# Fitting an antibody to a rubredoxin-like domain

The surface our antibody covers belongs to a bacterial rubredoxin-like domain-containing protein. It is made of short strands, one carrying a run of leucines, bordered by loops rich in cysteine and lysine.

Here is the target: MKNYQCSKCGTALQSDKTPSAFNCPKGGHHQWTDLGEVGPNNYQCKKCGLLLKSKNTPSAFNCPSGGHHQWTKL

And here is the starting antibody Fv: VH: EVQLVQSGAEVKKPGSSVKVSCKASGGIFRNHFISWVRQAPGQGLEWMGVIILLPDFINYAQKFQGRVTITADESTSTAYMELSSLRSEDTAVYYCARRGQPGFYFASWGQGTLVTVSS VL: NFMLTQPHSVSESPGKTVTISCTRSSGDIGSDPVQWYQQRPGSAPTTVIYENKKRPSGVPDRFSGSIDSSSNSASLTISGLKTEDEADYYCQSYDFDTVIAVFGGGTKLTVL

The two are predicted to dock like this:
């Protein structure tokens, strides 16, 4: 089980597989980034505002607000 | 373009509880924050707390800790705020407001629910 | 925790420009994104500025937001004032460490 986020529309979800690319709300296909394993720790990105539960610090790649995520462990 | 529709006005006695509902058209969706904000007559906005279901997270303002309970039912796309041990100073309009992810602003506000606490 | 302080009221003539300040009591104003809400009497608030300076779709470009680290404040600026701009305005920010939203006390704008 991994955390995924689309770098275009910012939609986040948990899945065992790369999610479907169809019907991105920003148009075209989703661009999914694997942010890492789901886990018990709360993290929030100060740039895009995403809050997720992760085993370790999530991947910094492909923040929807541009550049890299800035994760804060809560 | 989500619409938030709240339950109707309530009149309550001191010491009782109130539970206000907030239904989201187009679904509450697990990855959206629902906050509760109140406004006493002639006063400013006061944040009470927040819920998000995915991930499961709840937080309350210190002032309301122990008196407020925020819940959500995904199957009905409805969030709830229950405030107990009501006092006259709890007379206010209670708003629900939704923040998506990504983003930091309350894009949608409910119409407000007037709760009047009087003997 | 921090507080956000706004002037109680401001007034200005139609066509002119007004600025509403929002001063943060502790920590850097730039550390957490600032939102601005407009509220007309009897109505729910609506967003006019988010993330310091961004406008939601449908908000006129005469509304602008800024932050100033030297005074540790955010500002909402409304140019070309119209009588319809008469409302209460609230700034809001987050304490990210505690996941708490903080509102300013509100500013009543009168357009004379």
């Amino acid at each position: 089980m991994k955390n995924y986020q689309c770098s275009k529309c910012g939609t986040a979800l948990q899945s065992d597989k790369t999610p479907s690319a169809f019907n991105c709300p920003k148009g075209g296909h989703h661009q999914w980034t694997d942010l890492g394993e789901v886990g018990p720790n709360n993290y929030q990105c100060k740039k895009c505002g995403l809050l997720l539960k992760s085993k370790n610090t999530p991947s910094a790649f492909n923040c929807p607000s541009g550049g890299h995520h800035q994760w804060t462990k809560l | 373009e989500v619409q938030l529709v709240q339950s109707g006005a309530e009149v309550k006695k001191p010491g009782s509880s109130v539970k206000v509902s907030c239904k989201a058209s187009g679904g509450i969706f697990r990855n959206h924050f629902i906050s509760w904000v109140r406004q006493a007559p002639g006063q400013g906005l006061e944040w009470m707390g927040v819920i998000i279901l995915l991930p499961d997270f709840i937080n309350y303002a210190q002032k309301f800790q122990g008196r407020v309970t925020i819940t959500a039912d995904e199957s009905t796309s409805t969030a709830y705020m229950e405030l107990s041990s009501l006092r006259s100073e709890d007379t206010a309009v209670y708003y629900c407001a939704r923040r998506g992810q990504p983003g930091f602003y309350f894009a949608s506000w409910g119409q407000g629910t007037l709760v009047t606490v009087s003997s | 925790n921090f507080m956000l302080t706004q002037p109680h009221s401001v007034s200005e003539s139609p066509g002119k420009t007004v600025t509403i300040s929002c001063t943060r009591s502790s920590g850097d104003i730039g550390s957490d994104p600032v939102q601005w809400y407009q509220q007309r009497p009897g109505s729910a608030p609506t967003t006019v500025i988010y993330e310091n300076k961004k406008r939601p779709s449908g908000v006129p470009d005469r509304f602008s937001g800024s932050i100033d680290s030297s005074s540790n404040s955010a500002s909402l600026t409304i140019s070309g004032l119209k009588t319809e701009d008469e409302a209460d305005y609230y700034c809001q920010s987050y304490d990210f460490d505690t996941v708490i939203a903080v509102f300013g006390g509100g500013t009543k704008l009168t357009v004379l």

Every structure and every verdict on binding here comes from prediction, and none has been measured. Numbering runs sequentially along each chain. Antibody residues are marked VH or VL, and unmarked residues belong to the target.

At the outset, VH F33, VH P55 and VH F57 gather around L51. CDR-H3 follows the stretch from K47 to L51, while VL reaches Q44, K46 and L74. We compare each mutant with the template, meaning the best design so far.

## 1. VH L54F

We begin in CDR-H2 with VH L54F, and predicted affinity holds steady. The leucine only grazes Q14, whereas phenylalanine rests against both L13 and Q14. That extra contact brings no clear benefit, so we keep the leucine.

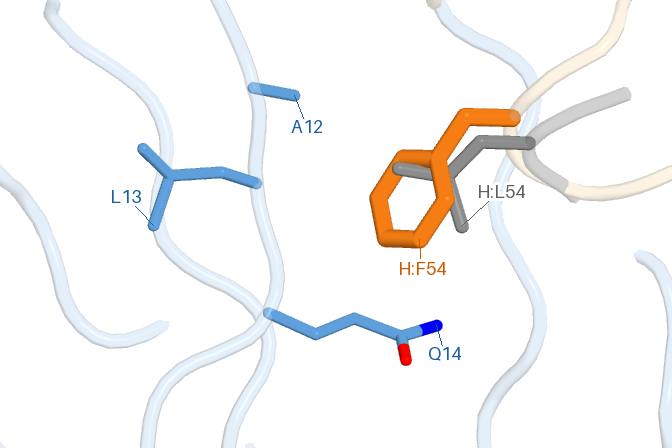
VH L54F, with the old side chain in gray, the new one in orange, and target residues A12, L13 and Q14 in blue. Dashes in these pictures mark polar contacts in a single prediction; the text follows the consensus of the predictions, so the two can differ.

## 2. VH F104Y

With VH F104Y, in CDR-H3, predicted affinity falls. Phenylalanine lies against K47, C48 and G49, but the tyrosine cannot be placed reliably. Its added hydroxyl may be hard to accommodate against this loop, though without a dependable structure that is a guess. The template stands.

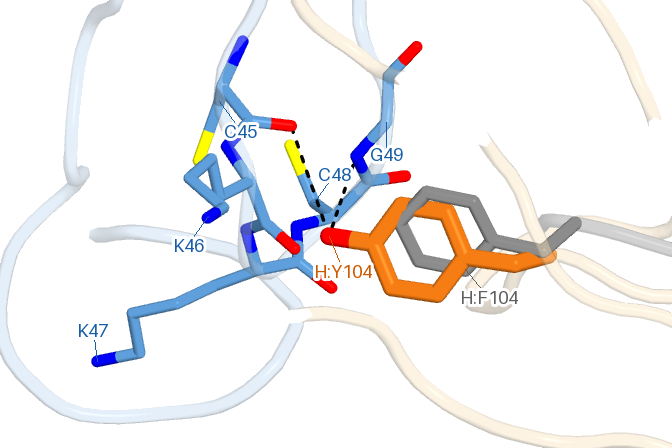
VH F104Y beside the target stretch from C45 to G49.

## 3. VH Q101Y

Also in CDR-H3, VH Q101Y leaves predicted affinity about where it was. Glutamine touches L50 and hydrogen-bonds to the backbone of L51. Tyrosine bonds instead to Q5 and the backbone of G10, and leans on G10, G49 and L50. The exchange appears to be an even one, and we do not carry it forward.

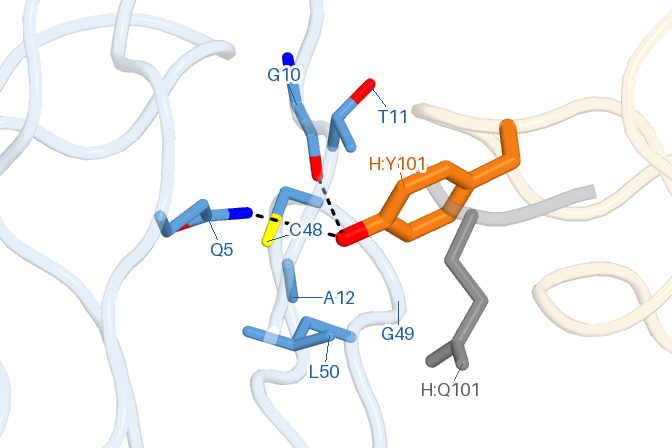
VH Q101Y among target residues including Q5, G10, G49 and L50.

## 4. VH Q101V

At the same position we try VH Q101V, and predicted affinity rises sharply. Glutamine's bond to the L51 backbone is gone, and valine nestles against C48 and L50. A compact, nonpolar side chain probably suits these neighbors better than a long polar one, which must shed water and give up flexibility to bind. This mutant becomes the template.

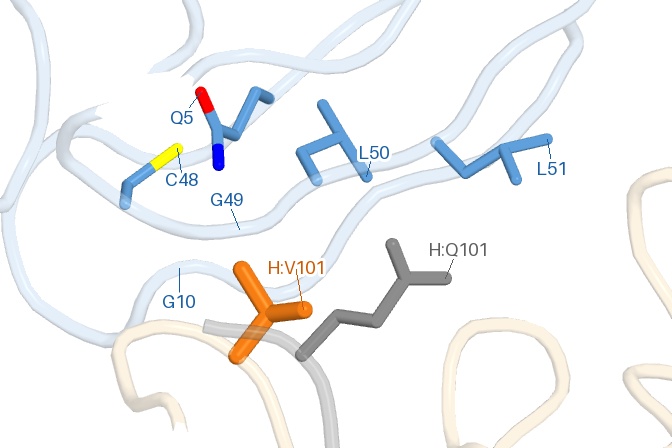
VH Q101V with target residues G10, C48, L50 and L51.

## 5. VH L54F

When VH L54F is made on this template, predicted affinity falls. Here leucine already reaches L13 and Q14, so the ring finds no new partner, and VH R99 loses its hydrogen bond to the G49 backbone. Perhaps the extra bulk shifts the fit. Leucine stays, and we see that one swap can behave differently in different backgrounds.

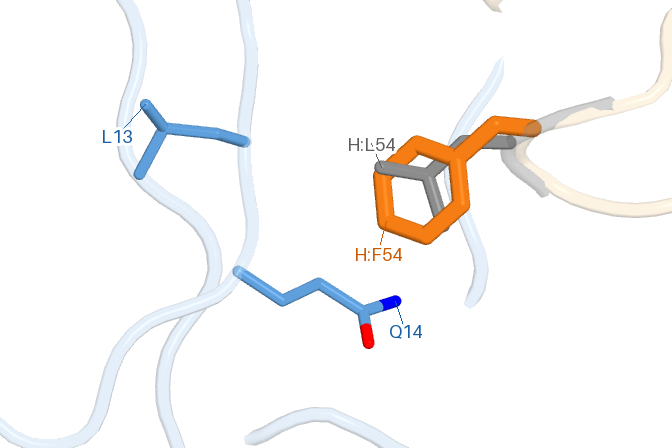
VH L54F next to target residues L13 and Q14.

## 6. VH G103R

The CDR-H3 swap VH G103R lowers predicted affinity. Glycine makes a backbone-to-backbone hydrogen bond with C48, which arginine merely brushes. Although VH I52 gains contact with L51, VH F33 lets go of L51, VH L54 of Q14, and VH F104 of K46. Having no side chain probably lets glycine bring the two backbones together, and we retain it.

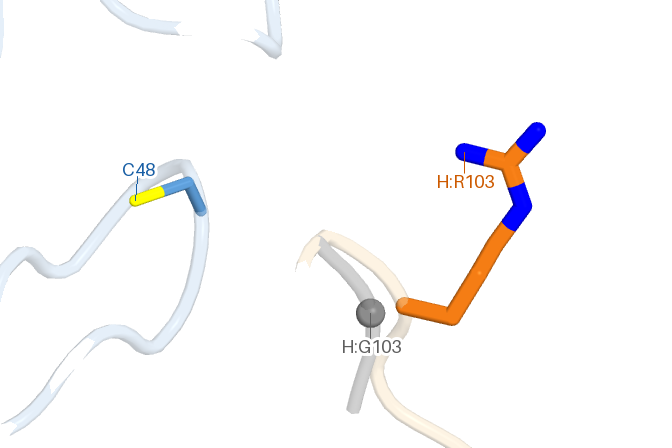
VH G103R beside target residue C48.

## 7. VH V101T

Next is VH V101T, for which predicted affinity drops. Valine sits against C48 and L50, while threonine only skims C9 and G10. The two are nearly the same shape, with a hydroxyl replacing a methyl, which suggests that this spot prefers nonpolar character as well as modest size. Valine remains.

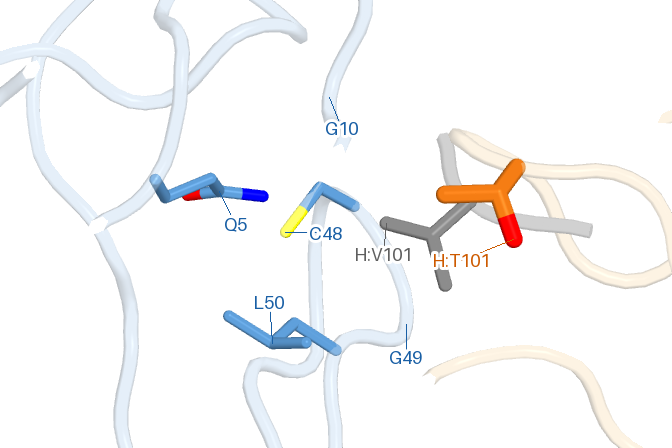
VH V101T with target residues G10, C48 and L50.

## 8. VH P55A

Back in CDR-H2, VH P55A produces a large rise in predicted affinity. Proline contacts L51, L52 and K53. Alanine keeps the leucines and adds a hydrogen bond from its backbone to N42. Around it, VH F33 gains L50, VH I52 gains L51 and VH L54 gains A12. Removing the rigid proline ring plausibly lets the loop settle onto the strands. This is our new template.

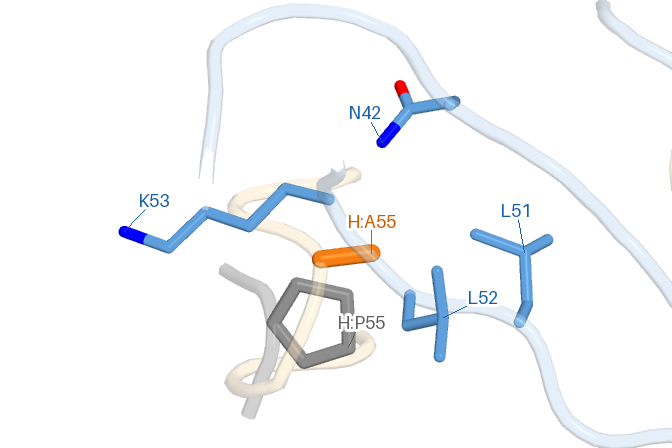
VH P55A near target residues N42, L51, L52 and K53.

## 9. VH F57W, VH V101M and VH F104N

This mutant combines VH F57W, VH V101M and VH F104N, and predicted affinity falls steeply. In CDR-H2, tryptophan meets N42 and L74 in place of L51. Methionine keeps L50 but trades C48 for G10. Asparagine replaces the ring's broad contact from K46 to G49 with a hydrogen bond to the K47 backbone, and the bond from VH A55 to N42 also disappears. Lost nonpolar contact is a likely cost, but we cannot blame any one swap. None is kept.

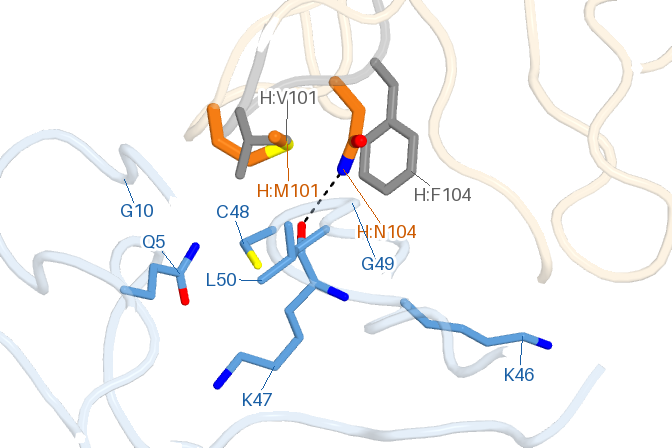
VH V101M and VH F104N with target G10 and the stretch from K46 to L50.

## 10. VH F33T, VH I52Y and VH L54F

Made together, VH F33T, VH I52Y and VH L54F raise predicted affinity. In CDR-H1, VH F33 had covered L50 and L51, and its replacement has no lasting contact. VH Y52 keeps isoleucine's contact with L51 and adds a hydrogen bond to Q44. Where VH L54 touched A12 and Q14, with a backbone bond to the latter, VH F54 spreads across A12, L13, Q14, L50 and L52.

Elsewhere, VH R99 gains a bond to the C48 backbone, while VH A55 loses its bond to N42 and VH D56 its salt bridge to K53. Removing one ring may make room for another, which would explain why VH L54F alone does not help, but the credit belongs to the group. All three swaps enter the template.

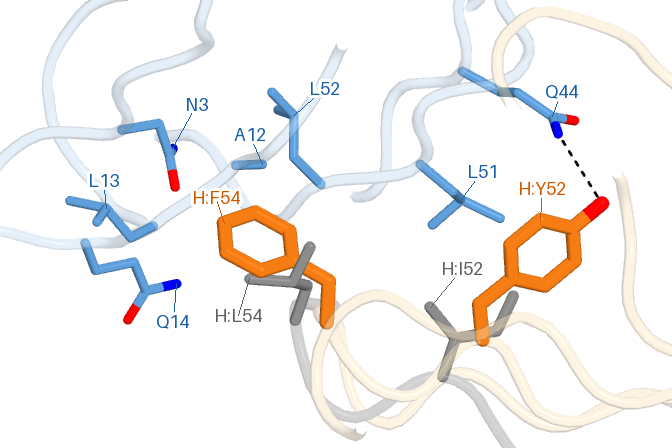
VH L54F and VH I52Y with target residues including A12, L13, Q14, Q44, L51 and L52.

## 11. VH F54S, VH A55V and VH R99G

With VH F54S, VH A55V and VH R99G, predicted affinity plunges. In the template, the first two positions cover the leucine-rich strands, and the arginine bonds to the backbones of C48 and G49. None of the replacements can be positioned with confidence. Losing the large ring could well matter, but the effects cannot be separated, and the template is unchanged.

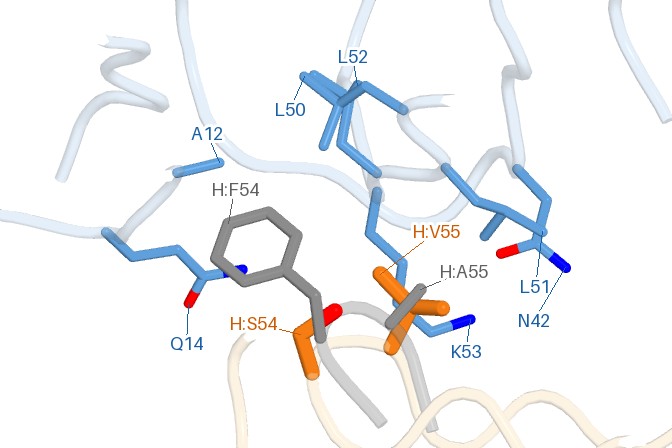
VH F54S and VH A55V with target residues including A12, Q14, L50, L51 and L52.

## 12. VL S31Y

Turning to CDR-L1, VL S31Y makes little difference to predicted affinity. Serine and tyrosine both have only glancing contact with K46, so the larger side chain seems to find nothing more to hold at this edge. We stay with serine.

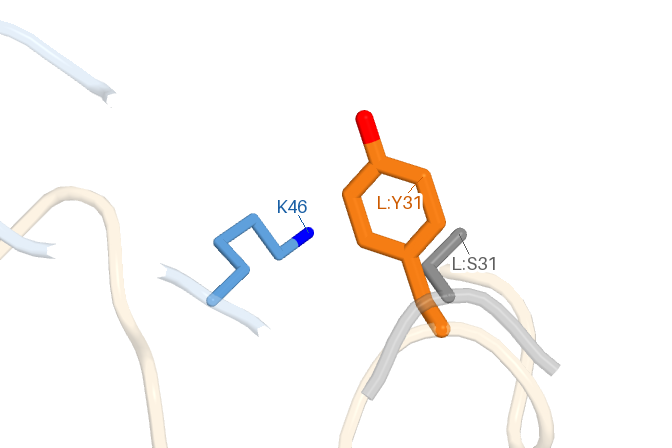
VL S31Y beside target residue K46.

## 13. VH F104I

After VH F104I, predicted affinity is much the same. The ring lies against K46, K47 and G49, whereas isoleucine lightly touches Q44, K46 and G49. VL F96 gains contact with Q44, while hydrogen bonds from VH R99 to G49 and from VL Y94 to Q44 are lost. Another hydrophobic residue can apparently serve here, though the template keeps phenylalanine.

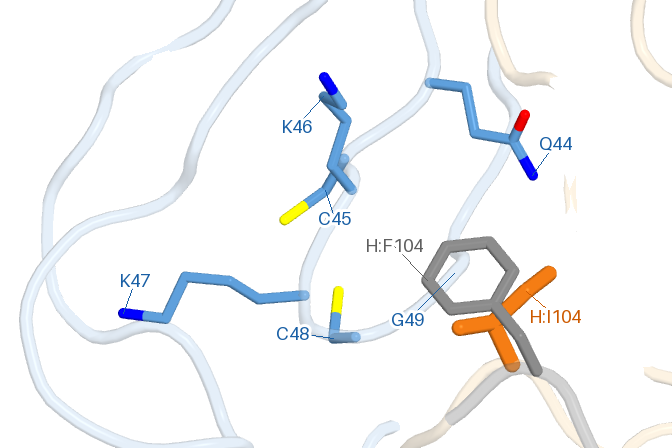
VH F104I along the target stretch from Q44 to G49.

## 14. VH F54W, VH F104M and VL S31N

The combination of VH F54W, VH F104M and VL S31N brings a large fall in predicted affinity. Tryptophan retains most of phenylalanine's partners but misses L50. Methionine holds G49 without K46 or K47, and asparagine, like serine, hardly reaches K46. VH N31 also loses its hold on T11 and A12, including a hydrogen bond.

A salt bridge gained between VL D32 and K46 does not make up the difference. The bulkier tryptophan may displace CDR-H1, although these swaps are not tested singly. We keep none of them.

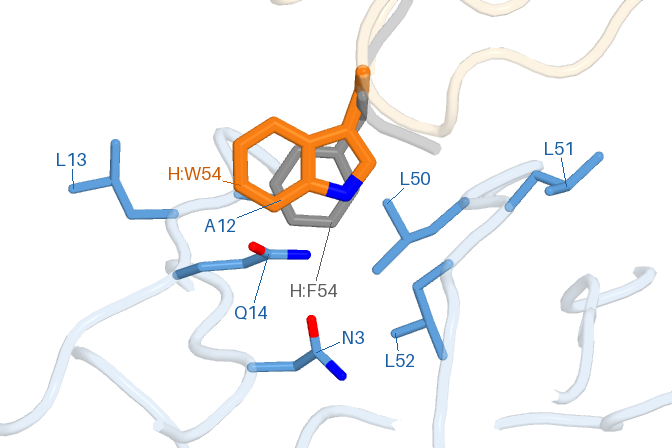
VH F54W among target residues including A12, L13, Q14, L50 and L52.

## 15. VH R99T

For VH R99T, in CDR-H3, predicted affinity stays level. Arginine touches G49 and bonds to the backbones of C48 and G49, while threonine makes no persistent contact. New contacts from VH F104 to C48 and from VL F96 to Q44 may compensate, or those bonds may be worth little more than bonds to water. Arginine stays in the template.

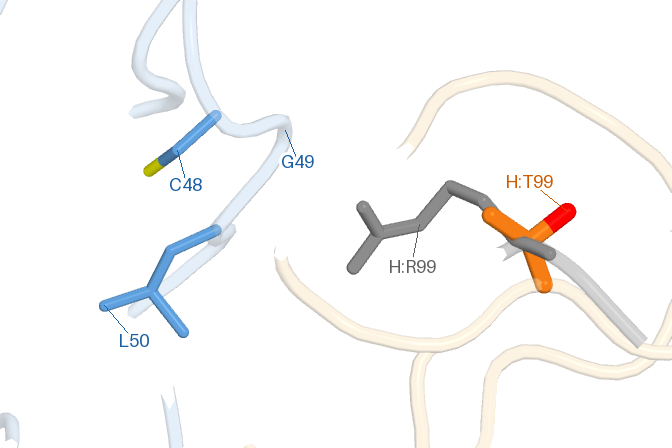
VH R99T near target residues C48, G49 and L50.

## 16. VL F96D

In CDR-L3, VL F96D has no clear effect on predicted affinity. Both side chains lie against K46, and aspartate adds a salt bridge to it. The cost of stripping water from the charges may cancel their attraction. The swap is not carried forward.

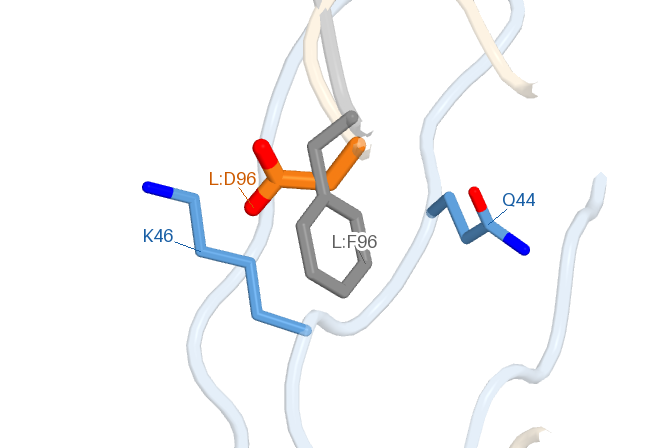
VL F96D with target residues Q44 and K46.

## 17. VH P102V

Returning to CDR-H3 for VH P102V, we find predicted affinity essentially unchanged. Valine touches C48 and P64 just as proline does, so either small nonpolar residue seems to fit. VH F104 and VL F96 gain contacts, while VH R99 and VL Y94 lose hydrogen bonds. Proline remains.

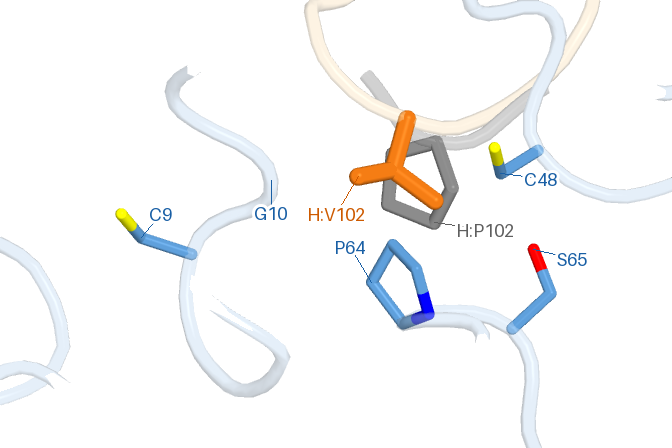
VH P102V with target residues including C48, P64 and S65.

## 18. VL Y94H

With the CDR-L3 swap VL Y94H, predicted affinity scarcely moves. Tyrosine hydrogen-bonds to Q44, which histidine only grazes. VH R99 loses its hold on C48 and G49, while VH V101 gains C48 and L50 and VH F104 gains C48. Nonpolar contact may be offsetting the lost bonds, and the template stands.

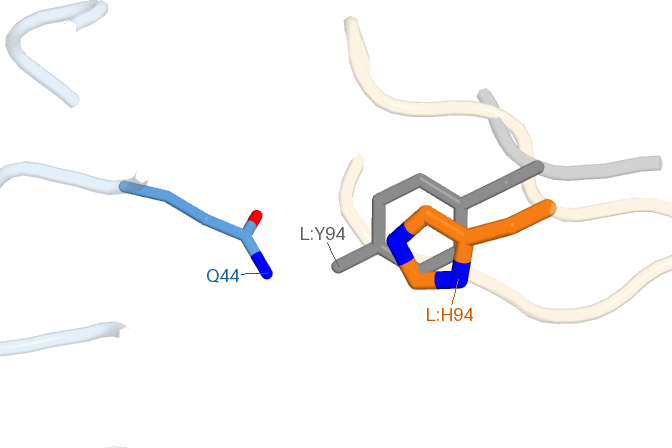
VL Y94H beside target residue Q44.

## What this target wants from a binder

The best design overall is mutant 10: VH: EVQLVQSGAEVKKPGSSVKVSCKASGGIFRNHTISWVRQAPGQGLEWMGVIYLFADFINYAQKFQGRVTITADESTSTAYMELSSLRSEDTAVYYCARRGVPGFYFASWGQGTLVTVSS VL: NFMLTQPHSVSESPGKTVTISCTRSSGDIGSDPVQWYQQRPGSAPTTVIYENKKRPSGVPDRFSGSIDSSSNSASLTISGLKTEDEADYYCQSYDFDTVIAVFGGGTKLTVL

It carries VH F33T, VH I52Y, VH L54F, VH P55A and VH Q101V, with VL unchanged. Its predicted affinity is far above that of the start, and its interface is modelled with confidence.

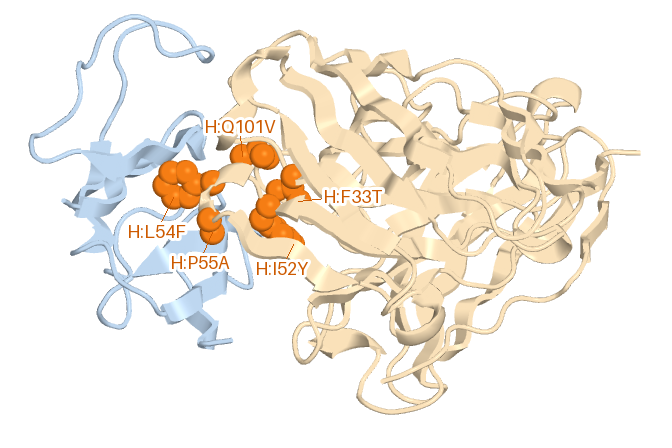
The whole final complex, with the target in pale blue, the antibody in pale orange and the side chains that differ from the start as orange spheres.

The predictions favor an interface carried by CDR-H2 and CDR-H3. Over the strands bearing A12 to Q14 and L50 to L52, they favor a small alanine at VH 55, along with VH F54, VH Y52 and VH T33 taken as a set. VH N31 and VH F57 flank that patch. Near C48, they favor a compact nonpolar valine at VH 101, a small nonpolar residue at VH 102, glycine at VH 103 for the backbone hydrogen bond, and phenylalanine or isoleucine at VH 104.

They argue against proline at VH 55, polar side chains at VH 101, arginine at VH 103 and tyrosine at VH 104. Serine or tryptophan at VH 54 is also suspect, though each appears only alongside other swaps. VH 99 and VL 31, 94 and 96 tolerate the single swaps tried, even when a hydrogen bond or salt bridge comes or goes. On this surface, predicted affinity seems to depend most on a close nonpolar fit and on room for the backbones to meet.